The target is the bacterial transcriptional regulatory protein CusR, or possibly one domain of it: MKILLVEDQKMASEYIAKGLRENDFVVDVAGNGIDGLHYLLTTDYDLAILDVMLPGIDGWKIIEMARQAGKQTPIMFLPRGMTWRTGFTASNWARKTI

The starting design is an 87-residue minibinder: MKEREKRKEEIKKELKRMKASFLEFFERYPFSKSEKIIFRAFMVFVRLVEKLLKTDDPPEEIIETLLEFLSSFYDYFLDYIKKRRKR

Modelled complex:
Amino acid sequence: MKILLVEDQKMASEYIAKGLRENDFVVDVAGNGIDGLHYLLTTDYDLAILDVMLPGIDGWKIIEMARQAGKQTPIMFLPRGMTWRTGFTASNWARKTI
Amino acid sequence: MKEREKRKEEIKKELKRMKASFLEFFERYPFSKSEKIIFRAFMVFVRLVEKLLKTDDPPEEIIETLLEFLSSFYDYFLDYIKKRRKR
């Protein structure tokens, strides 16, 4: 199973990628939205995980462009939030995983 | 000055709740392949937070990133299951 992780916080991305790889995921890491979009357009992933607070291009734009290019990769992204209970409802990302 | 200990306890409590709820419904409900991949990733993130909470000085930046993930995903998971249970 192949996952794209788009996260600009290097320590967080490395820790997450390591944990996913230890659980039999193949993980590519992009440190910004432009690289993340490039990976999405050129490689088939089973899941893409995006932080909305990416430098360069926002996660909503990434989804829009990937869908216009015919990529159907399920995309899970997070709104900006300071607390773990701050609710960006998962229904927003479900709409984008059509 | 942050109430780190109180927040840490709240996180542990919510992780237990999320994990129990997820395992119950994951075994009972026939998720698609895509949904199973997402839920496997979710469970990895839960385990990563649990590991960090056991350390003496956990990197708050990593915990906050993981918690943003878990919170959004768990809300989606609850709404999804609620809709399926009510038809």
């Amino acid at each position: 199973m192949k996952i794209l992780l788009v996260e600009d916080q290097k320590m967080a991305s490395e820790y997450i990628a390591k944990g996913l790889r230890e659980n039999d995921f193949v993980v590519d890491v992009a440190g910004n939205g432009i690289d993340g979009l490039h990976y999405l357009l050129t490689t088939d992933y089973d899941l893409a995980i995006l932080d909305v607070m990416l430098p360069g291009i926002d996660g909503w734009k990434i989804i829009e462009m990937a869908r216009q290019a015919g990529k159907q990769t399920p995309i899970m992204f997070l709104p900006r939030g300071m607390t773990w209970r701050t609710g960006f409802t998962a229904s927003n990302w479900a709409r984008k995983t059509i | 000055m942050k109430e780190r200990e109180k927040r840490k306890e709240e996180i542990k409590k919510e992780l237990k709740r999320m994990k129990a709820s997820f395992l119950e419904f994951f075994e009972r409900y026939p998720f698609s392949k895509s949904e199973k991949i997402i839920f496997r990733a979710f469970m990895v993130f839960v385990r990563l937070v649990e590991k960090l909470l056991k350390t003496d000085d956990p990197p708050e930046e990593i915990i906050e990133t993981l918690l943003e993930f878990l919170s959004s995903f768990y809300d989606y998971f609850l709404d999804y299951i609620k809709k399926r249970r009510k038809r």

The site on CusR spans a helical face carrying Ala12, Tyr15, Ile16, Gly19, Leu20 and Asn23, and hydrophobic strand residues including Leu47, Ile49, Met76 and Leu78. The binder meets it with its second and third helices. Each trial makes substitutions in the template, the best design so far. Every structure and binding outcome here is predicted by computation, and none is measured.

In the Ile11Leu/Val44Met/Ser72Asp variant, the binder's predicted hold on the target is far weaker. No reliable complex emerges, so the new contacts are unknown. In the template, Val44 lies against the target's Gly19, Leu20 and Asn23, Ser72 touches its Pro79, and Ile11 has no lasting contact. Methionine may be too long for that close fit, or aspartate's charge may be unwelcome.

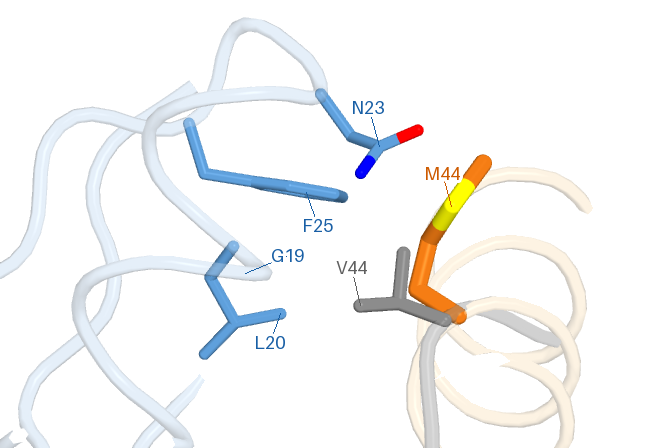
Val44Met, overlaid on the template's pose beside the target's Gly19, Leu20, Asn23 and Phe25, with the old side chain gray, the new one orange and target residues blue. The close-ups each come from a single predicted structure, whose polar contacts are dashed; the text counts only contacts that most of the models share.

Here's what Glu10Val/Thr65Val/Leu67Arg does to this binder: it lowers predicted affinity. Positions 10 and 67 make no stable contact before or after. Thr65 rests on the target's Ala12, but the similarly sized valine does not, and the binder's Phe69 loses the target's Ile49. These losses may outweigh new contacts with the target's Ile16 and Trp84.

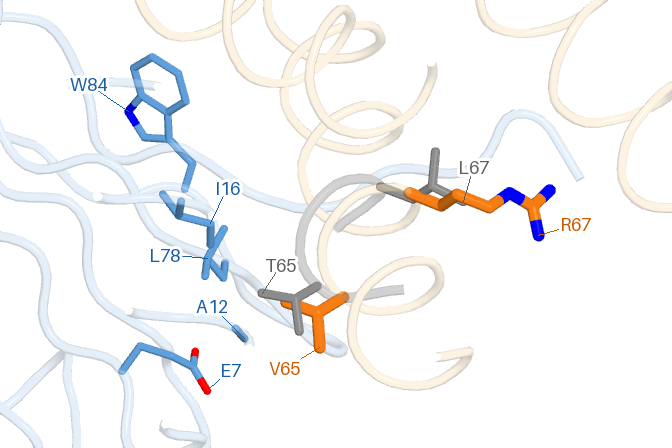
Thr65Val and Leu67Arg with the target's Ala12, Ile16, Leu78 and Trp84.

Per the model, binding after Ala41Leu/Leu48Tyr/Ile62Thr moves sharply downward, and the binder finds no convincing placement. Ala41 only grazes the target's Leu20, Phe25 and Leu47, yet may have little room to grow. Leu48 and Ile62 both lean on the target's Tyr15, so a bulky ring at one and a small polar group at the other could also disturb the fit.

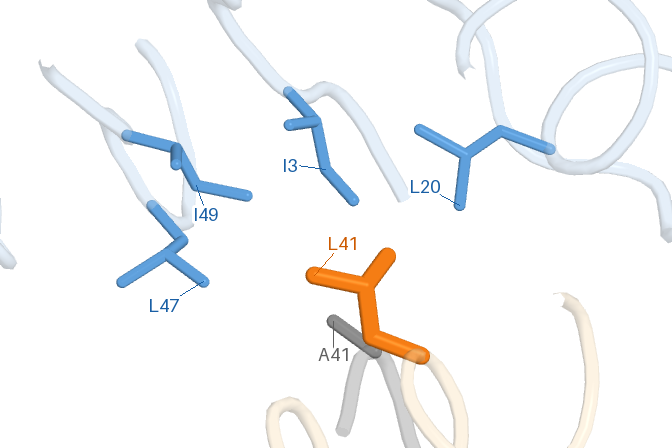
Ala41Leu with the target's Ile3, Leu20, Leu47 and Ile49.

The binder bearing Leu48Met/Ser71Leu/Phe73Met is predicted to perform like the template. Met48 keeps the target's Tyr15 and Gly19 and adds Ile16, while positions 71 and 73 stay on its Trp84 and Met76, respectively. Flexible methionine seems able to do the same hydrophobic jobs. The starting design remains the template.

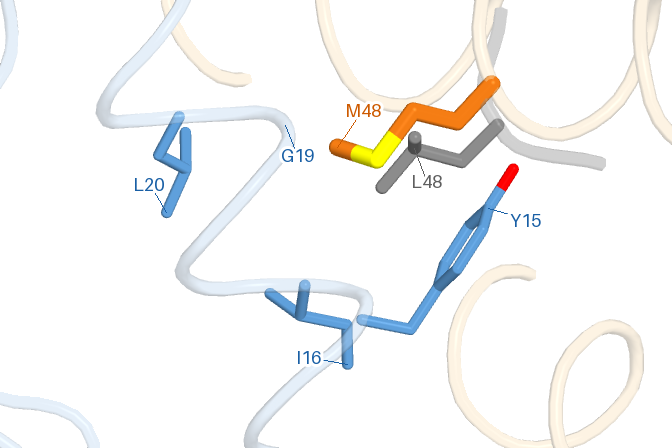
Leu48Met with the target's Tyr15, Ile16, Gly19 and Leu20.

With Ile11Leu/Val44Trp/Leu52Val, computed binding comes out much weaker, without a dependable pose. Tryptophan is far bulkier than the valine facing the target's Gly19, and shortening Leu52 could pull it off the target's Tyr15. Both enlargements of Val44 have now fared badly, which suggests crowding, although both also came with Ile11Leu.

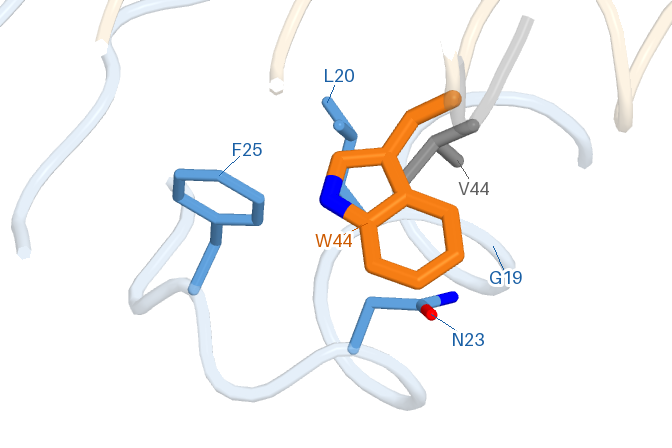
Val44Trp, overlaid on the template's pose beside the target's Gly19, Leu20, Asn23 and Phe25.

Relative to the template, Ile37Leu/Phe69Leu leaves the modelled association about the same. The binder shifts. Position 37 keeps the target's Met1 and Asp46 while trading Leu47 for Phe25, and position 69 keeps Ile49 and Leu78 while trading Met76 for Ile16. Leucine apparently supplies enough hydrophobic surface at both, but the pair is not carried forward.

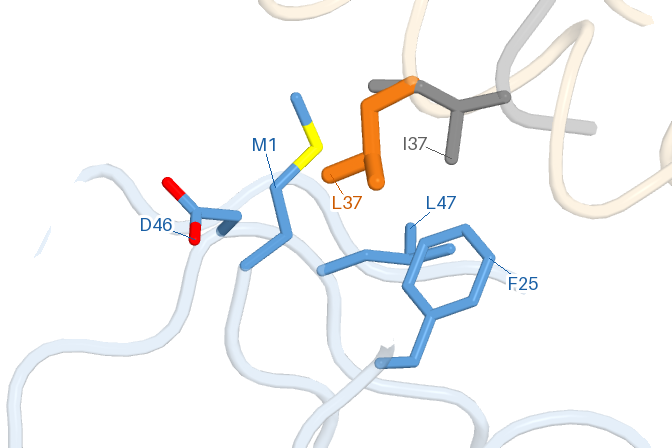
Ile37Leu with the target's Met1, Phe25, Asp46 and Leu47.

In the Ile37Leu/Leu48Val/Glu61Asn variant, the predicted grip is far weaker, and the complex cannot be modelled with confidence. Leu37 was tolerated in the previous trial, so suspicion falls on the other two. Both shorten a side chain, which could cost position 48 its reach to the target's Tyr15 and Gly19, and position 61 its reach to Gln9.

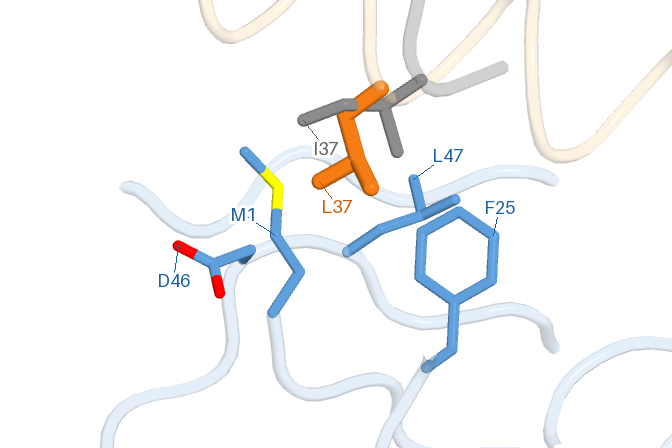
Ile37Leu beside the target's Met1, Phe25, Asp46 and Leu47.

Here's what Leu48Gln/Ser71Gln does: it raises predicted affinity. Gln48 gives up the target's Gly19 but still lies against Tyr15, and its amide adds a hydrogen bond to that residue's backbone, something leucine's side chain cannot do. Position 71 leaves the target's Trp84 and just brushes Phe88. The hydrogen bond is a plausible source of the gain, though the pose also shifts. This variant becomes the template.

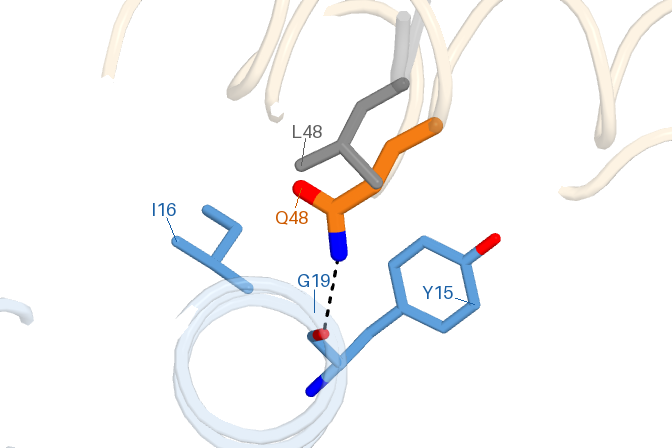
Leu48Gln with the target's Tyr15, Ile16 and Gly19.

Per the model, binding after Ile11Ala/Ile37Val/Phe45Met moves downward. Position 11 stays out of contact as the binder shifts. Of the target's Met1, Asp46 and Leu47, Val37 retains only Met1, and of its Ile16, Leu20 and Ile49, Met45 retains only Ile16. The smaller side chains probably leave hydrophobic surface uncovered.

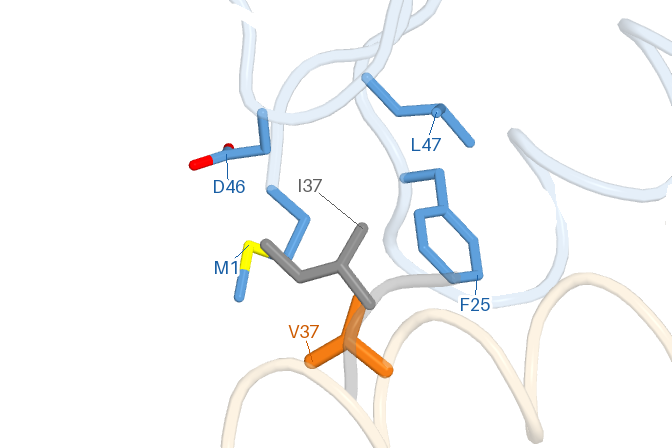
Ile37Val with the target's Met1, Phe25, Asp46 and Leu47.

The binder bearing Arg4His/Glu68Arg/Phe73Met is predicted to outperform the template. Position 68 gives up a salt bridge with the target's Arg80 and, in a shifted pose, lays its long side chain on Leu78. Met73 keeps the target's Met76, and position 4 stays clear of the interface. Since Phe73Met appeared earlier in a neutral set, Arg68 is the likelier contributor, but it is not tested alone. All three are carried forward.

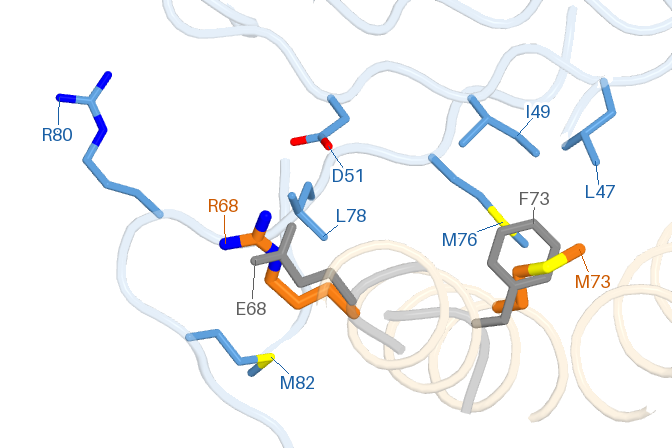
Glu68Arg and Phe73Met with the target's Asp51, Met76, Leu78 and Arg80.

With Ile38Lys/Phe45Val, modelled binding comes out far weaker than for the template. Valine loses all of Phe45's packing on the target's Ile16, Leu20 and Ile49. Position 38 moves from the target's Met76 to Leu47, bringing a charge to a greasy surface. Either change could be costly.

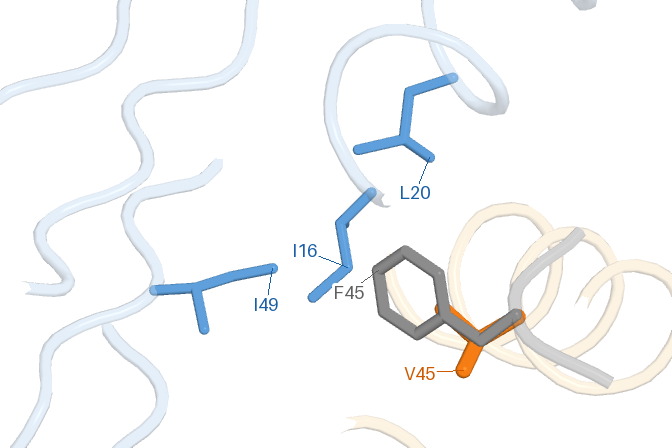
Phe45Val with the target's Ile16, Leu20 and Ile49.

Relative to the template, Arg17Lys/Phe69Asp/Tyr74Phe weakens the predicted association. Phe69 nestles among the target's Leu5, Ile16, Ile49 and Leu78. Aspartate keeps only Leu78 and sits near the target's Glu7 and Asp51, so lost packing and charge repulsion are likely causes. Position 17 loses a faint touch on the target's Phe88, and position 74 has no regular partner either way.

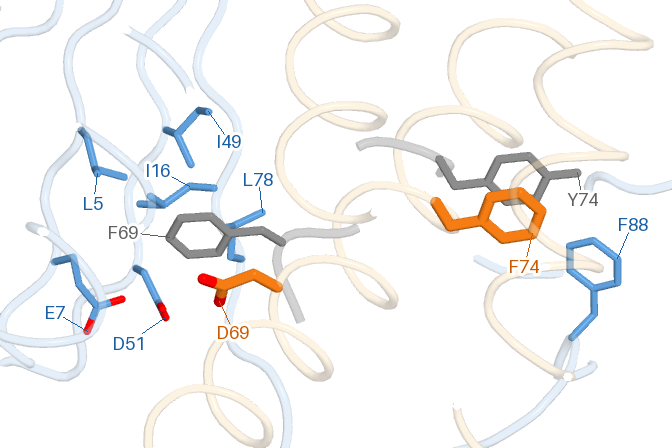
Phe69Asp and Tyr74Phe with the target's Leu5, Glu7, Ile16, Ile49, Asp51 and Leu78.

In the Lys33Tyr/Tyr74Phe variant, the computed hold is essentially unchanged, and the template stays. Lys33 only skims the target's Asp46, and tyrosine does little more, brushing Asp46 and Met1. Phe74 again makes no lasting contact, which supports the idea that it was a bystander in the previous trial.

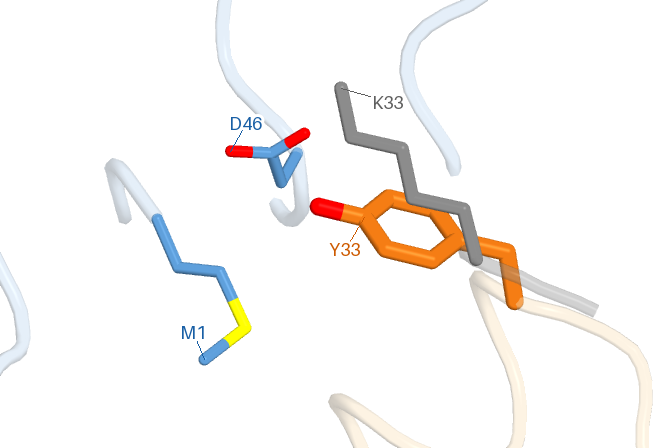
Lys33Tyr with the target's Met1 and Asp46.

Here's what Ser34Thr/Lys51Asp/Ser72Val does: it raises expected affinity. Ser72 hydrogen-bonds to the backbone of the target's Phe77, whereas valine packs against Met76, Leu78 and Met82, a nonpolar patch that suits it. Thr34 gains the target's Pro74, and the binder's position 51 stays at the fringe of Tyr15. The added packing at 34 and 72 may share the credit. This is the new template.

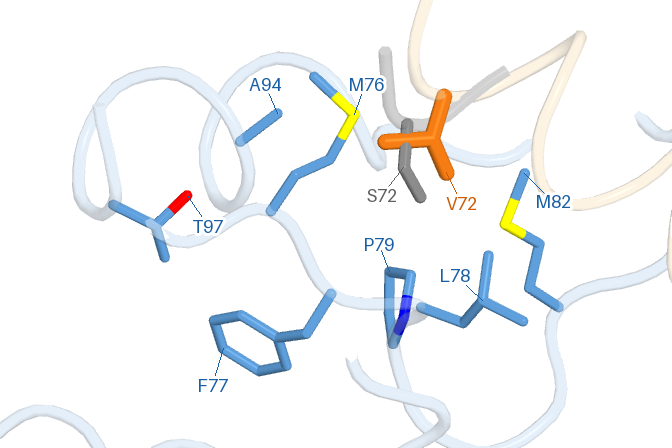
Ser72Val with the target's Met76, Phe77, Leu78, Pro79 and Met82.

Per the model, binding after Phe45Trp/Glu61Asp moves downward. Tryptophan keeps phenylalanine's target partners, Ile16, Leu20 and Ile49, but the shorter Asp61 loses glutamate's hydrogen bond and packing with the target's Gln9. The binder's Ile38, Ile62 and Arg68 also shed contacts, so the larger ring may be nudging the interface apart.

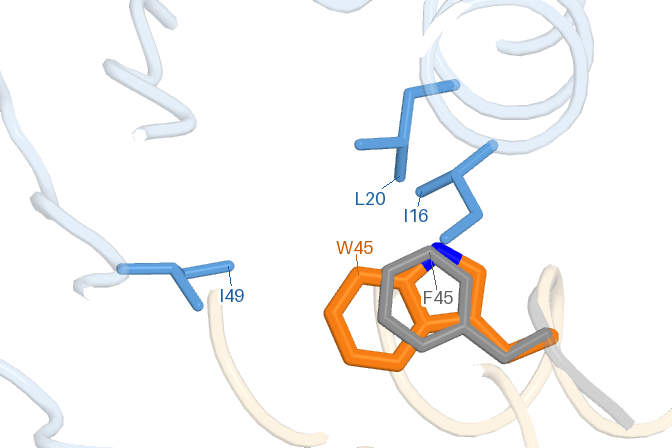
Phe45Trp with the target's Ile16, Leu20 and Ile49.

The binder bearing Ile37Phe/Ile62Glu/Arg68Glu is predicted to fall far short of the template, with no trustworthy pose. In the current template, Arg68 forms a salt bridge with the target's Asp51, which glutamate cannot make. Glu62 puts a charge where isoleucine covers the target's Met11, Ala12 and Tyr15, and Phe37 adds bulk near its Leu47. Their effects cannot be separated.

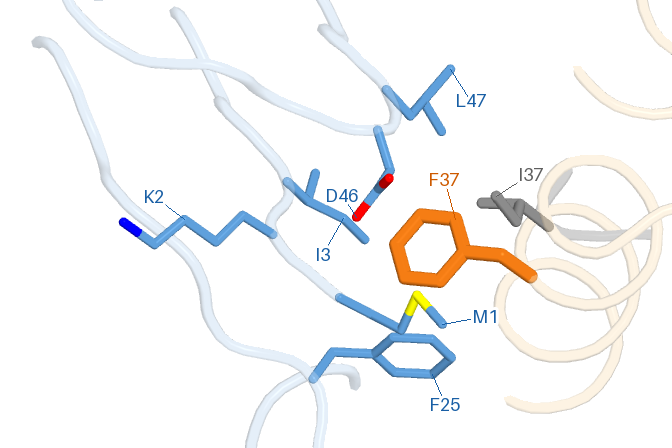
Ile37Phe with the target's Met1, Phe25, Asp46 and Leu47.

With Ile37Trp/Gln71Val, predicted binding comes out weaker. Trp37 keeps the target's Met1 and gains Phe25, but loses Asp46 and Leu47. The binder shifts, and neighboring Lys33, Thr34 and Ile38 lose contacts too, as if the ring were too large. Gln71, by now resting on the target's Met82, Trp84 and Phe88, gives way to a valine that touches Trp93 instead.

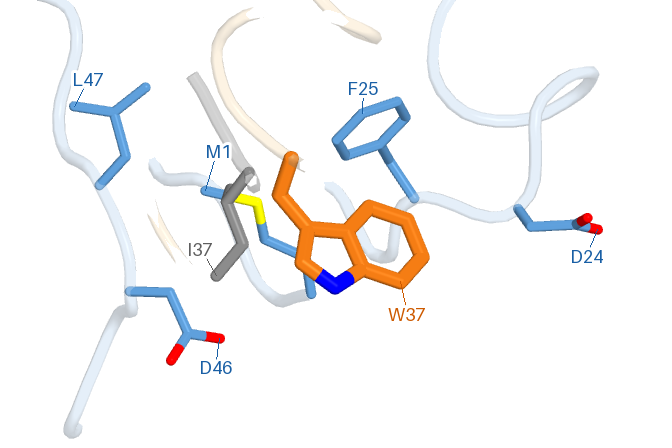
Ile37Trp with the target's Met1, Phe25, Asp46 and Leu47.

Relative to the template, Ile37His/Arg68Asn weakens the modelled association. His37 holds on to the target's Met1 alone. Asn68, shorter and neutral, keeps the target's Leu78 but loses Met82, Thr83 and the salt bridge with Asp51. Both positions appear to miss the shape and chemistry of their earlier side chains.

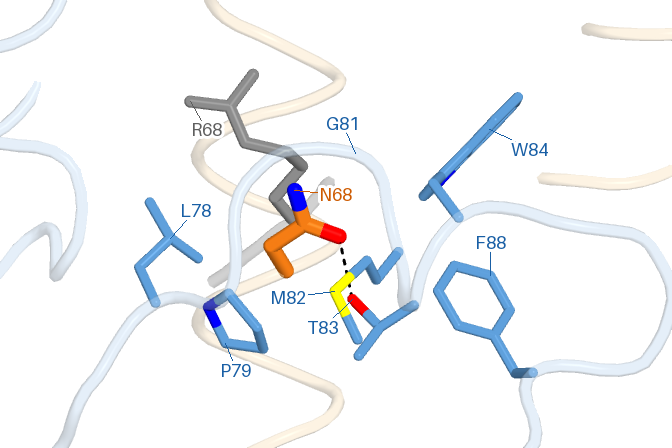
Arg68Asn with the target's Leu78, Met82, Thr83 and Trp84.

The best design overall therefore carries Arg4His/Ser34Thr/Leu48Gln/Lys51Asp/Glu68Arg/Ser71Gln/Ser72Val/Phe73Met. It is predicted to bind far better than the starting design, with a confidently modelled interface.

Its sequence is: MKEHEKRKEEIKKELKRMKASFLEFFERYPFSKTEKIIFRAFMVFVRQVEDLLKTDDPPEEIIETLLRFLQVMYDYFLDYIKKRRKR

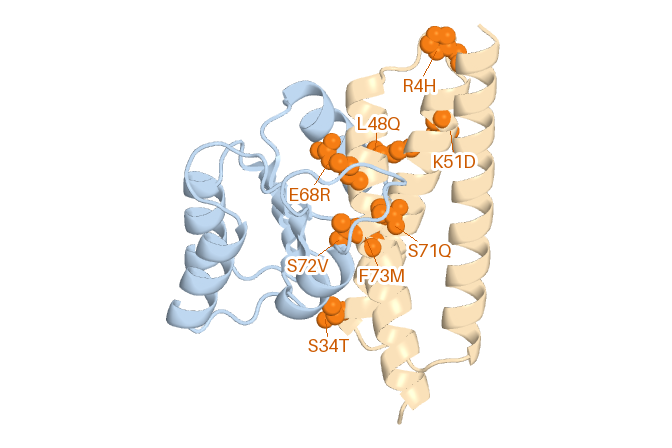
The whole final complex, with the target pale blue, the binder pale orange and side chains that differ from the start as orange spheres.

Against CusR, the predictions favor a well-fitted hydrophobic center with polar contacts around it, though every substitution was tested in company. The binder's Phe45 and Phe69 cover the target's Ile16 and Ile49, with leucine tolerated at 69. Medium aliphatic side chains suit binder positions 37, 38 and 62, and compact valine suits 44, opposite the target's Gly19, and 72, beside its Met76 and Leu78. Among polar residues, the models favor long ones: Gln48 for the backbone of the target's Tyr15, Glu61 for its Gln9, Arg68 for its Asp51, and Gln71 along its Met82, Trp84 and Phe88.

They disfavor shrinking Phe45, enlarging Ala41 or Val44, placing rings at 37 and shortening Glu61 or Arg68. Charges at binder positions 38 and 62 also fare poorly in the models, as does an acid at 69, close to the target's Glu7 and Asp51.